The target is a hemerythrin-like domain-containing protein from unclassified Nitrosomonadales.

Target sequence: MDHKLYIVWKDSYCIGIPIIDEQHRCIVSIINSIHYFIEEHRELDVLNSIIDMMVQYTVIHFMTEEAMLKEAGYSHIEEHVLLHQHLIKQLKVVSHKAVQDCDVEPLMKLLKAWWLSHINHEDRKYVPFMT

Starting binder sequence: NEILNRLLSQVLGSLERLARDPRYRRIAARQFRRFLARFRDSMSPELLRKRERRLRRMERRFRRWERAAQ

Modelled complex:
């Protein structure tokens, strides 16, 4: 069975905050599972459940991160929350359309582009507040 | 389905580890309950029955942690 990953985790994606790094790894794992499942099967019930889990875990992660940033006094937390809210709106629309059209490619592109940019740029900005 | 089971274990494990920190235990418990409610709505009754005992055990564990944080 071919196990090609859509996103290959790199050590450079770790920001040094164990809970956050773990949740980022989980996000990538779910994304890769959607990719793998499309290449293997057509059972829409299962695929839709995995996509819903992606959306729900994104919400969980954002609430976790925002709570930790609030506790740390991150000075740009309001801007960070706006980025999270914008993604949630996009995810709901794009995931619904992916299920409706039976075509996950736009969803996969959004997930990869957004998460890699967010992890590597936006999430780095708060690290000094969390040490 | 093996993939779905694996992902569920990852999500619940992540929330359990978050709940070990008293500062975040209440939010972890709230997110656990929200996730379970959504998960139950998205899965077939047969699949849910196979996992119900484990999910209830996890729920009781989070409730104990939530009470301990008060």
């Amino acid at each position: 069975m071919d196990h090609k990953l859509y996103i290959v985790w790199k050590d450079s994606y770790c920001i040094g905050i164990p809970i956050i790094d773990e949740q980022h790894r989980c996000i990538v794992s779910i994304i890769n599972s959607i990719h793998y499942f499309i290449e293997e099967h057509r059972e829409l019930d299962v695929l839709n459940s995995i996509i819903d889990m992606m959306v729900q875990y994104t919400v969980i992660h954002f609430m976790t991160e925002e709570a930790m940033l609030k506790e740390a006094g991150y000075s740009h937390i309001e801007e960070h929350v706006l980025l999270h809210q914008h993604l949630i709106k996009q995810l709901k629309v794009v995931s619904h359309k992916a299920v409706q059209d039976c075509d996950v490619e736009p969803l996969m592109k959004l997930l990869k582009a957004w998460w890699l940019s967010h992890i590597n740029h936006e999430d780095r900005k708060y690290v000094p507040f969390m040490t | 389905n093996e993939i779905l089971n694996r992902l569920l274990s990852q999500v619940l494990g992540s929330l359990e580890r978050l709940a070990r920190d008293p500062r975040y235990r209440r939010i972890a418990a709230r997110q656990f309950r929200r996730f379970l409610a959504r998960f139950r709505d998205s899965m077939s009754p047969e699949l849910l029955r196979k996992r119900e005992r484990r999910l209830r055990r996890m729920e009781r564990r989070f409730r104990r942690w939530e009470r301990a944080a008060q």

All structures and binding effects described here, however plausible, are computed rather than measured.

## Variant 1

Swapping binder leucine 4 to alanine and valine 11 to leucine sharply reduces predicted target engagement. Leu4 packs against target Ser49, whereas alanine only grazes Met53. Leu11 keeps target Tyr57 but trades Met53 for Ile60. Either swap could loosen the first helix's fit, and neither is kept.

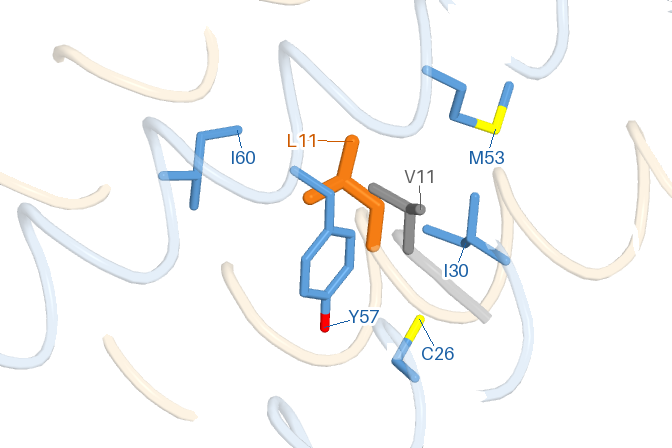
Valine 11 to leucine near target Met53, Tyr57 and Ile60, with old side chains gray, new ones orange and target residues blue. Each close-up shows one of several predicted models, with close polar atoms joined by dashes; the description keeps to bonds found in a majority of the models.

## Variant 2

The variant with isoleucine 3 to glutamate and glutamine 31 to serine shows improved predicted binding. Ile3 lies against target Tyr36 and Phe37; glutamate keeps Phe37 and hydrogen bonds to Ser33, whose hydroxyl suits a polar partner. Ser31 retains target Ile60 but gives up Met63. The new bond may help, though the swaps are not tested separately. Both enter the parent sequence.

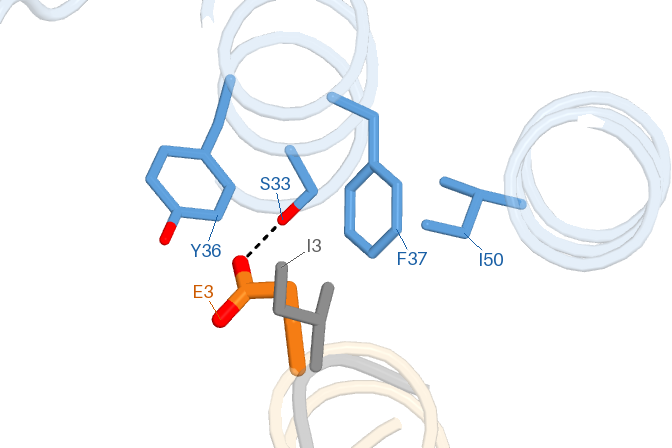
Isoleucine 3 to glutamate near target Ser33, Tyr36 and Phe37.

## Variant 3

Against the parent sequence, serine 14 to threonine computes as positive for binding. Serine hydrogen bonds to target Tyr57, while threonine packs against that ring and bonds to Glu22 and Gln23. Its added methyl group probably supplies packing while the hydroxyl serves the polar neighbors. Thr14 is carried forward.

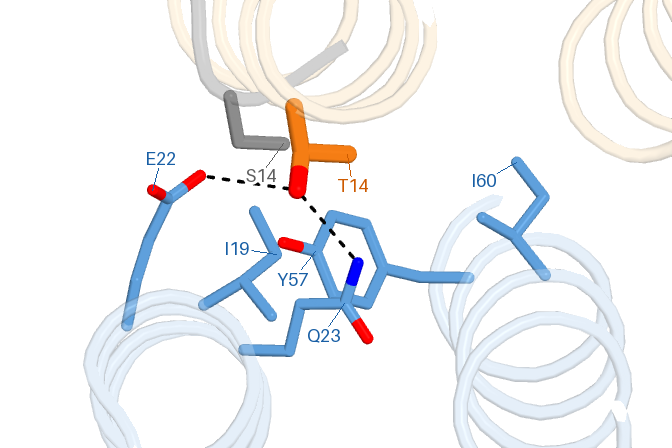
Serine 14 to threonine near target Glu22, Gln23 and Tyr57.

## Variant 4

Tyrosine 24 to leucine in the binder is expected to lower affinity substantially. From the loop after the first helix, tyrosine covers target Ala67, Met68 and Glu71; leucine reaches only Met68. The long, hydroxyl-tipped ring seems better suited to spanning this partly nonpolar, partly charged patch. Tyr24 stays.

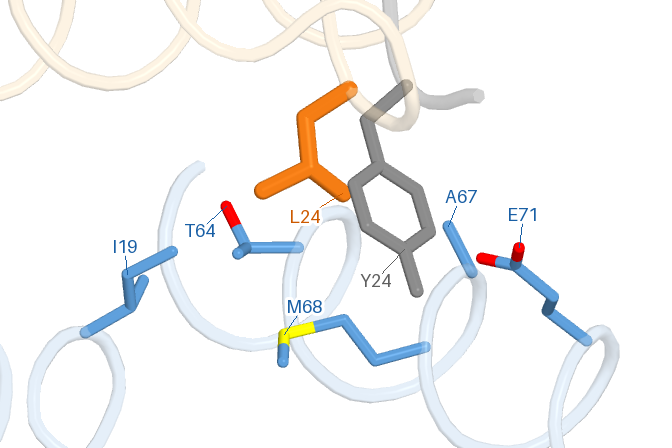
Tyrosine 24 to leucine near target Ala67, Met68 and Glu71.

## Variant 5

Together, leucine 18 to methionine, tyrosine 24 to leucine and arginine 38 to lysine reduce predicted engagement. Position 18 moves from target Thr64 to Ile19 and Ile60. Leu24 again misses target Ala67 and Glu71, and Lys38 touches Asp52 without arginine's salt bridge. The contacts do not explain why the penalty is milder than for Leu24 alone. The parent sequence stands.

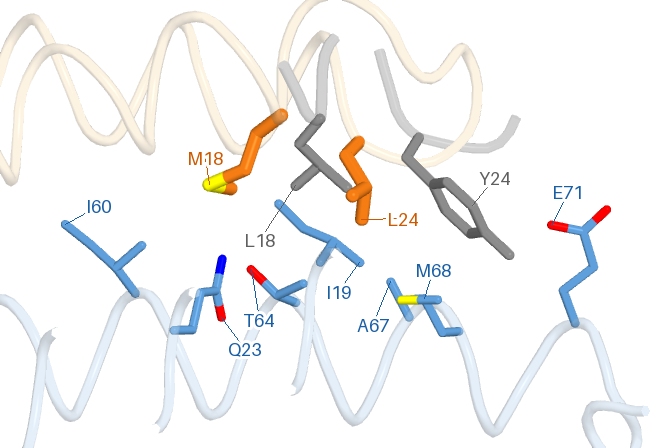
Tyrosine 24 to leucine and leucine 18 to methionine near target Ile19, Ile60, Thr64 and Met68.

## Variant 6

The variant combining glutamate 3 to glutamine, arginine 23 to proline and tyrosine 24 to phenylalanine shows much weaker predicted binding. Gln3 loses the bond to target Ser33 and rests on Tyr36. Pro23 gives up target Glu71, and Phe24 shifts from Ala67, Met68 and Glu71 to Ile19 and Thr64. The missing hydroxyl or a proline-constrained loop could explain that shift. All three swaps are discarded.

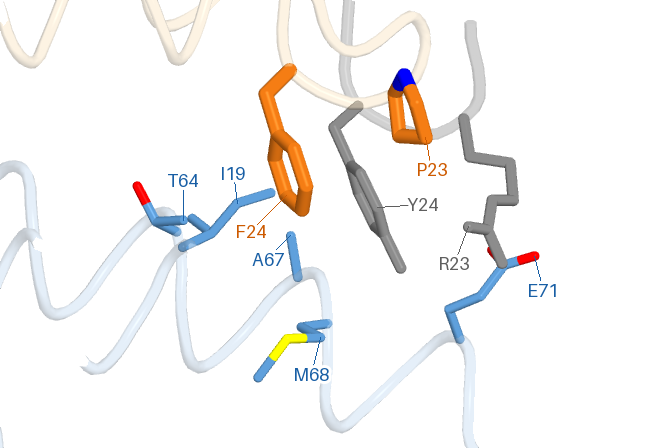
Tyrosine 24 to phenylalanine and arginine 23 to proline near target Ile19, Thr64, Ala67, Met68 and Glu71.

## Variant 7

The computed outcome of leucine 4 to glutamine, isoleucine 27 to methionine and arginine 34 to glycine is negative for binding. Gln4 hydrogen bonds to target Ser49 and touches Val46 but leaves Ile50. Met27 adds target Thr64 to Met63 and Ala67, while Gly34 loses Val59. As in variant 1, removing Leu4 accompanies a decline, suggesting a preference for nonpolar bulk without proving it. The parent sequence is unchanged.

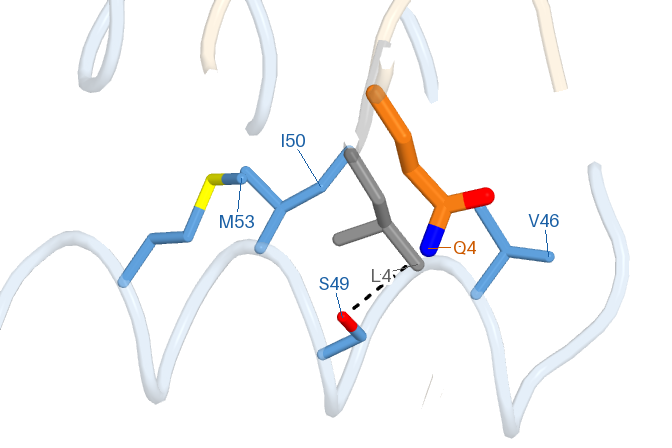
Leucine 4 to glutamine near target Val46, Ser49 and Ile50.

## Variant 8

Glycine 13 to serine is expected to leave affinity essentially intact. Neither residue makes lasting contact with the target, which probably explains the tolerance. Gly13 remains.

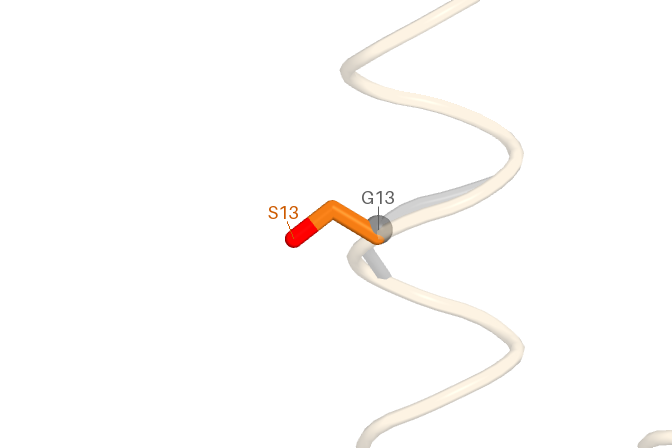
Glycine 13 to serine, with no target residue close enough to draw.

## Variant 9

Swapping glutamine 10 to tyrosine, isoleucine 27 to leucine and arginine 51 to alanine improves predicted engagement. Gln10 packs against target Cys26, and tyrosine's broad ring covers Ser29 as well. Leu27 keeps target Met63 and exchanges Ala67 for Thr64. Position 51, in the third helix, is out of contact either way. Better packing is a plausible cause, but no single swap can be credited. All three join the parent sequence.

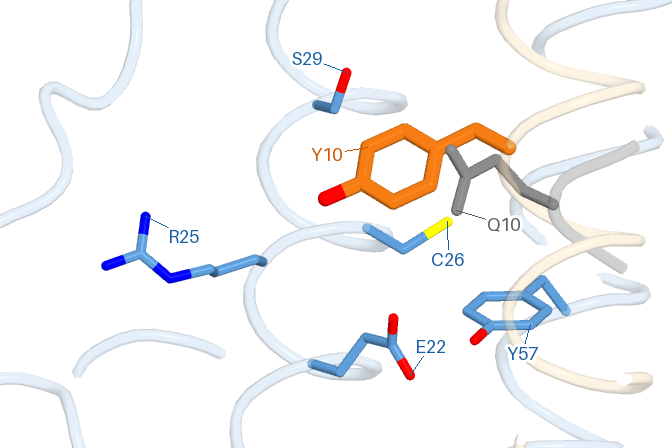
Glutamine 10 to tyrosine near target Cys26 and Ser29.

## Variant 10

The variant with asparagine 5 to aspartate and arginine 34 to glycine shows about the same predicted binding. Position 5 has no stable target contact as either residue. Arg34 only brushes target Gln56 and Val59, so glycine apparently removes little. Neither swap is adopted.

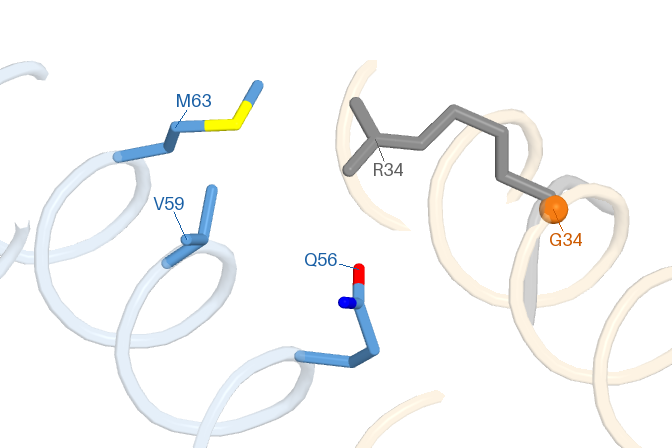
Arginine 34 to glycine near target Gln56 and Val59.

## Variant 11

Relative to the parent sequence, valine 11 to isoleucine computes as flat for binding. Isoleucine preserves packing with target Met53 and Tyr57 and extends to Cys26 and Ile30. Meanwhile, binder Glu3 loses its bond to target Ser33, possibly offsetting the added packing. Val11 is retained.

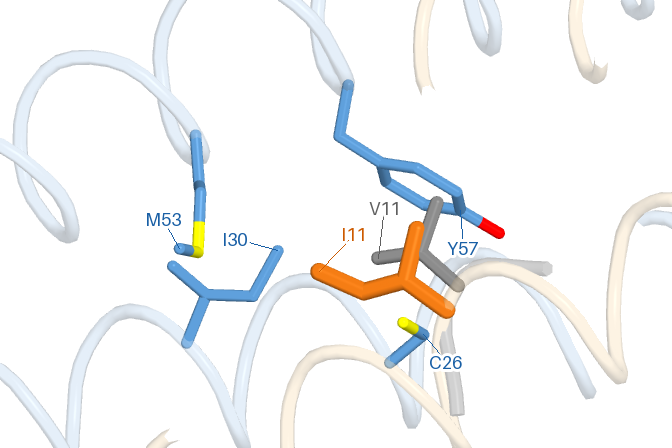
Valine 11 to isoleucine near target Cys26, Ile30, Met53 and Tyr57.

## Variant 12

Leucine 18 to histidine is expected to lower affinity. Leucine sits against target Ile19 and Thr64. Histidine keeps Ile19 but leaves Thr64 and hydrogen bonds to Glu22 and Gln23. These bonds, which must compete with water, apparently do not repay the lost nonpolar packing. Leu18 stays.

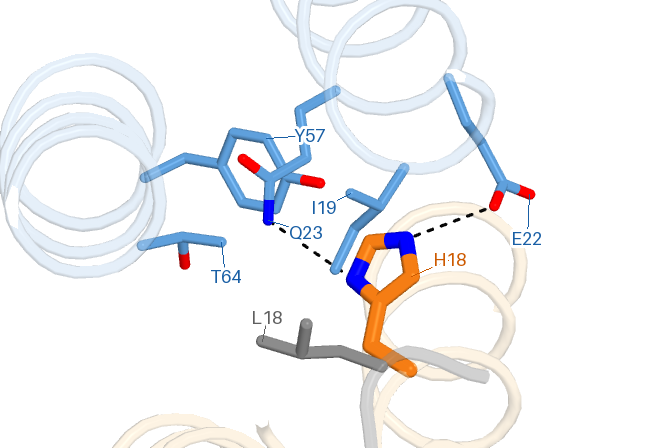
Leucine 18 to histidine near target Ile19, Glu22, Gln23 and Thr64.

## Variant 13

With leucine 7 to isoleucine and leucine 18 to valine, predicted engagement is comparable to that of the parent sequence. Leu7 contacts target Ser29, Ile30, Ser33, Ile50 and Met53, of which isoleucine keeps only Met53. Val18 holds target Thr64 but loses Ile19. New packing elsewhere, including binder Val11 against target Ile30, may compensate, though the contacts do not fully explain the result. Both leucines remain.

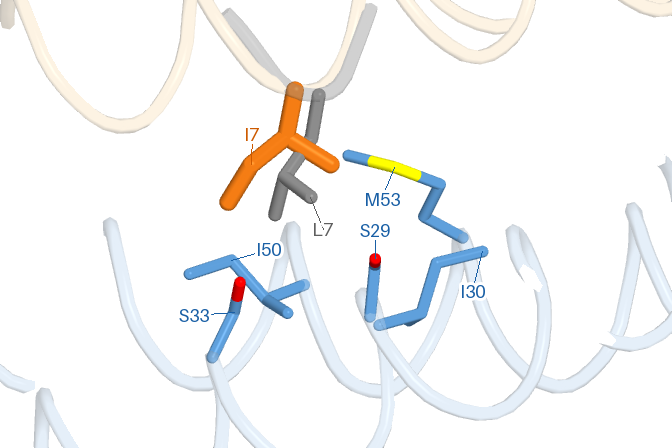
Leucine 7 to isoleucine near target Ser29, Ile30, Ser33, Ile50 and Met53.

## Variant 14

The tryptophan 65 to alanine variant shows essentially unchanged predicted binding. This third-helix position makes no persistent target contact with either side chain, so the large ring appears dispensable to the interface. The swap is not kept.

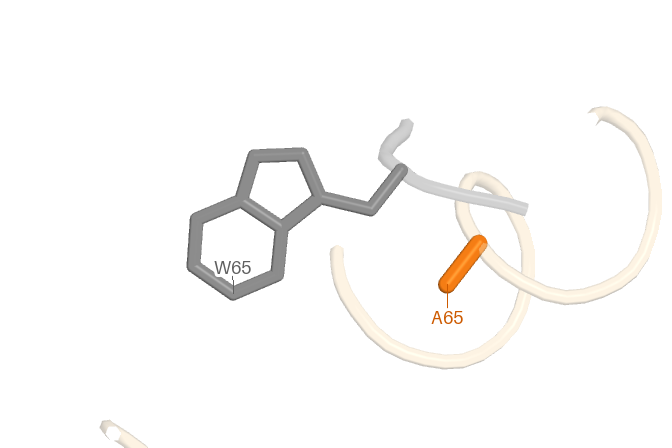
Tryptophan 65 to alanine, with no target residue within drawing range.

## Variant 15

Arginine 34 to glycine alone computes as flat for binding. The glancing contacts with target Gln56 and Val59 disappear, as does the bond from binder Arg6 to target Ser33. This agrees with variant 10 and suggests that the other swaps drive the decline in variant 7, although its parent sequence differs. Arg34 is retained.

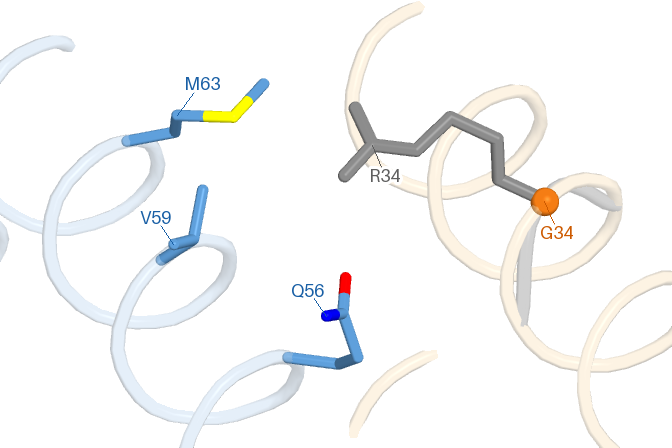
Arginine 34 to glycine beside target Gln56, Val59 and Met63.

## Variant 16

Leucine 8 to alanine, valine 11 to isoleucine and leucine 18 to methionine are together expected to leave affinity about the same. Ala8 nearly loses leucine's contact with target Met53, while Ile11 again adds Cys26 and Ile30. Met18 preserves packing with target Ile19 and Thor64's nonpolar surface, suggesting that it can stand in for leucine. None is carried forward.

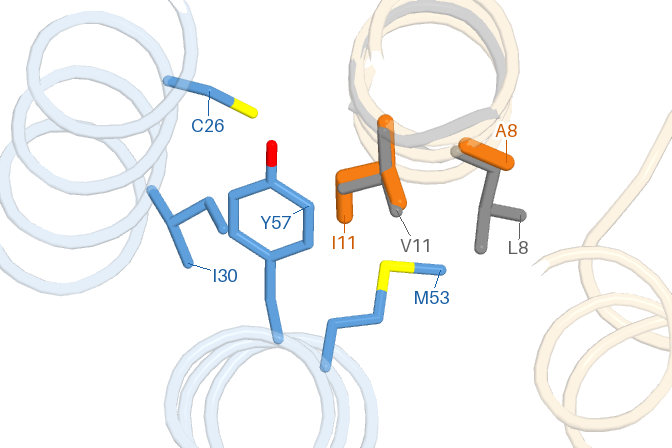
Valine 11 to isoleucine and leucine 8 to alanine near target Cys26, Ile30, Met53 and Tyr57.

## Final design and target preferences

The best design is variant 9, carrying Glu3, Tyr10, Thr14, Leu27, Ser31 and Ala51. Its interface is modelled confidently, and its predicted binding is far better than that of the starting design.

Final binder sequence: NEELNRLLSYVLGTLERLARDPRYRRLAARSFRRFLARFRDSMSPELLRKAERRLRRMERRFRRWERAAQ

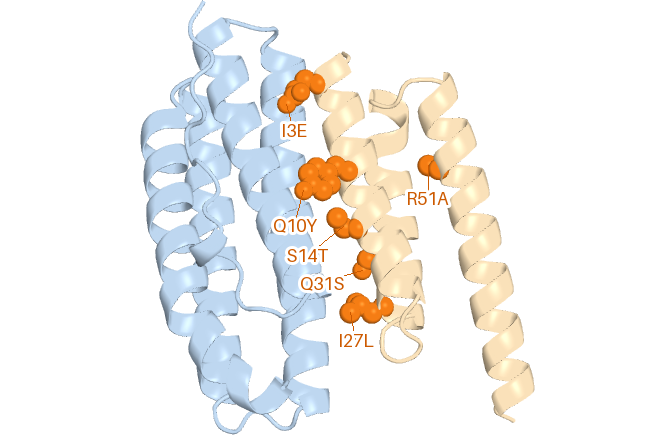
The final complex, with the target pale blue, the binder pale orange and side chains that differ from the start as orange spheres.

The predictions favor a nonpolar binder face against the target's helices. Binder Leu4 covers target Val46 and Ser49, while Leu7, Val11, Leu15, Phe35 and Phe39 pack along the surface formed by Ile30, Ile50, Met53, Tyr57 and Ile60. Position 11 accepts valine or isoleucine, and position 18 suits a nonpolar side chain reaching target Thr64.

Around this core, the clearest single-swap preferences are tyrosine at binder position 24, over target Ala67 and Met68, and threonine at 14, beside target Glu22 and Tyr57. Glu3 near target Ser33 and Tyr10 over Cys26 and Ser29 are supported only in combination with other swaps. Binder Arg17 and Arg38 form salt bridges with target Glu22 and Asp52, respectively.

The predictions argue against leucine at binder position 24 and histidine at 18 and, less certainly, against replacing Leu4 with a small or polar residue. The swaps tried at peripheral positions 5, 13, 34 and 65 offer no predicted gain, and added contacts or hydrogen bonds do not by themselves ensure one.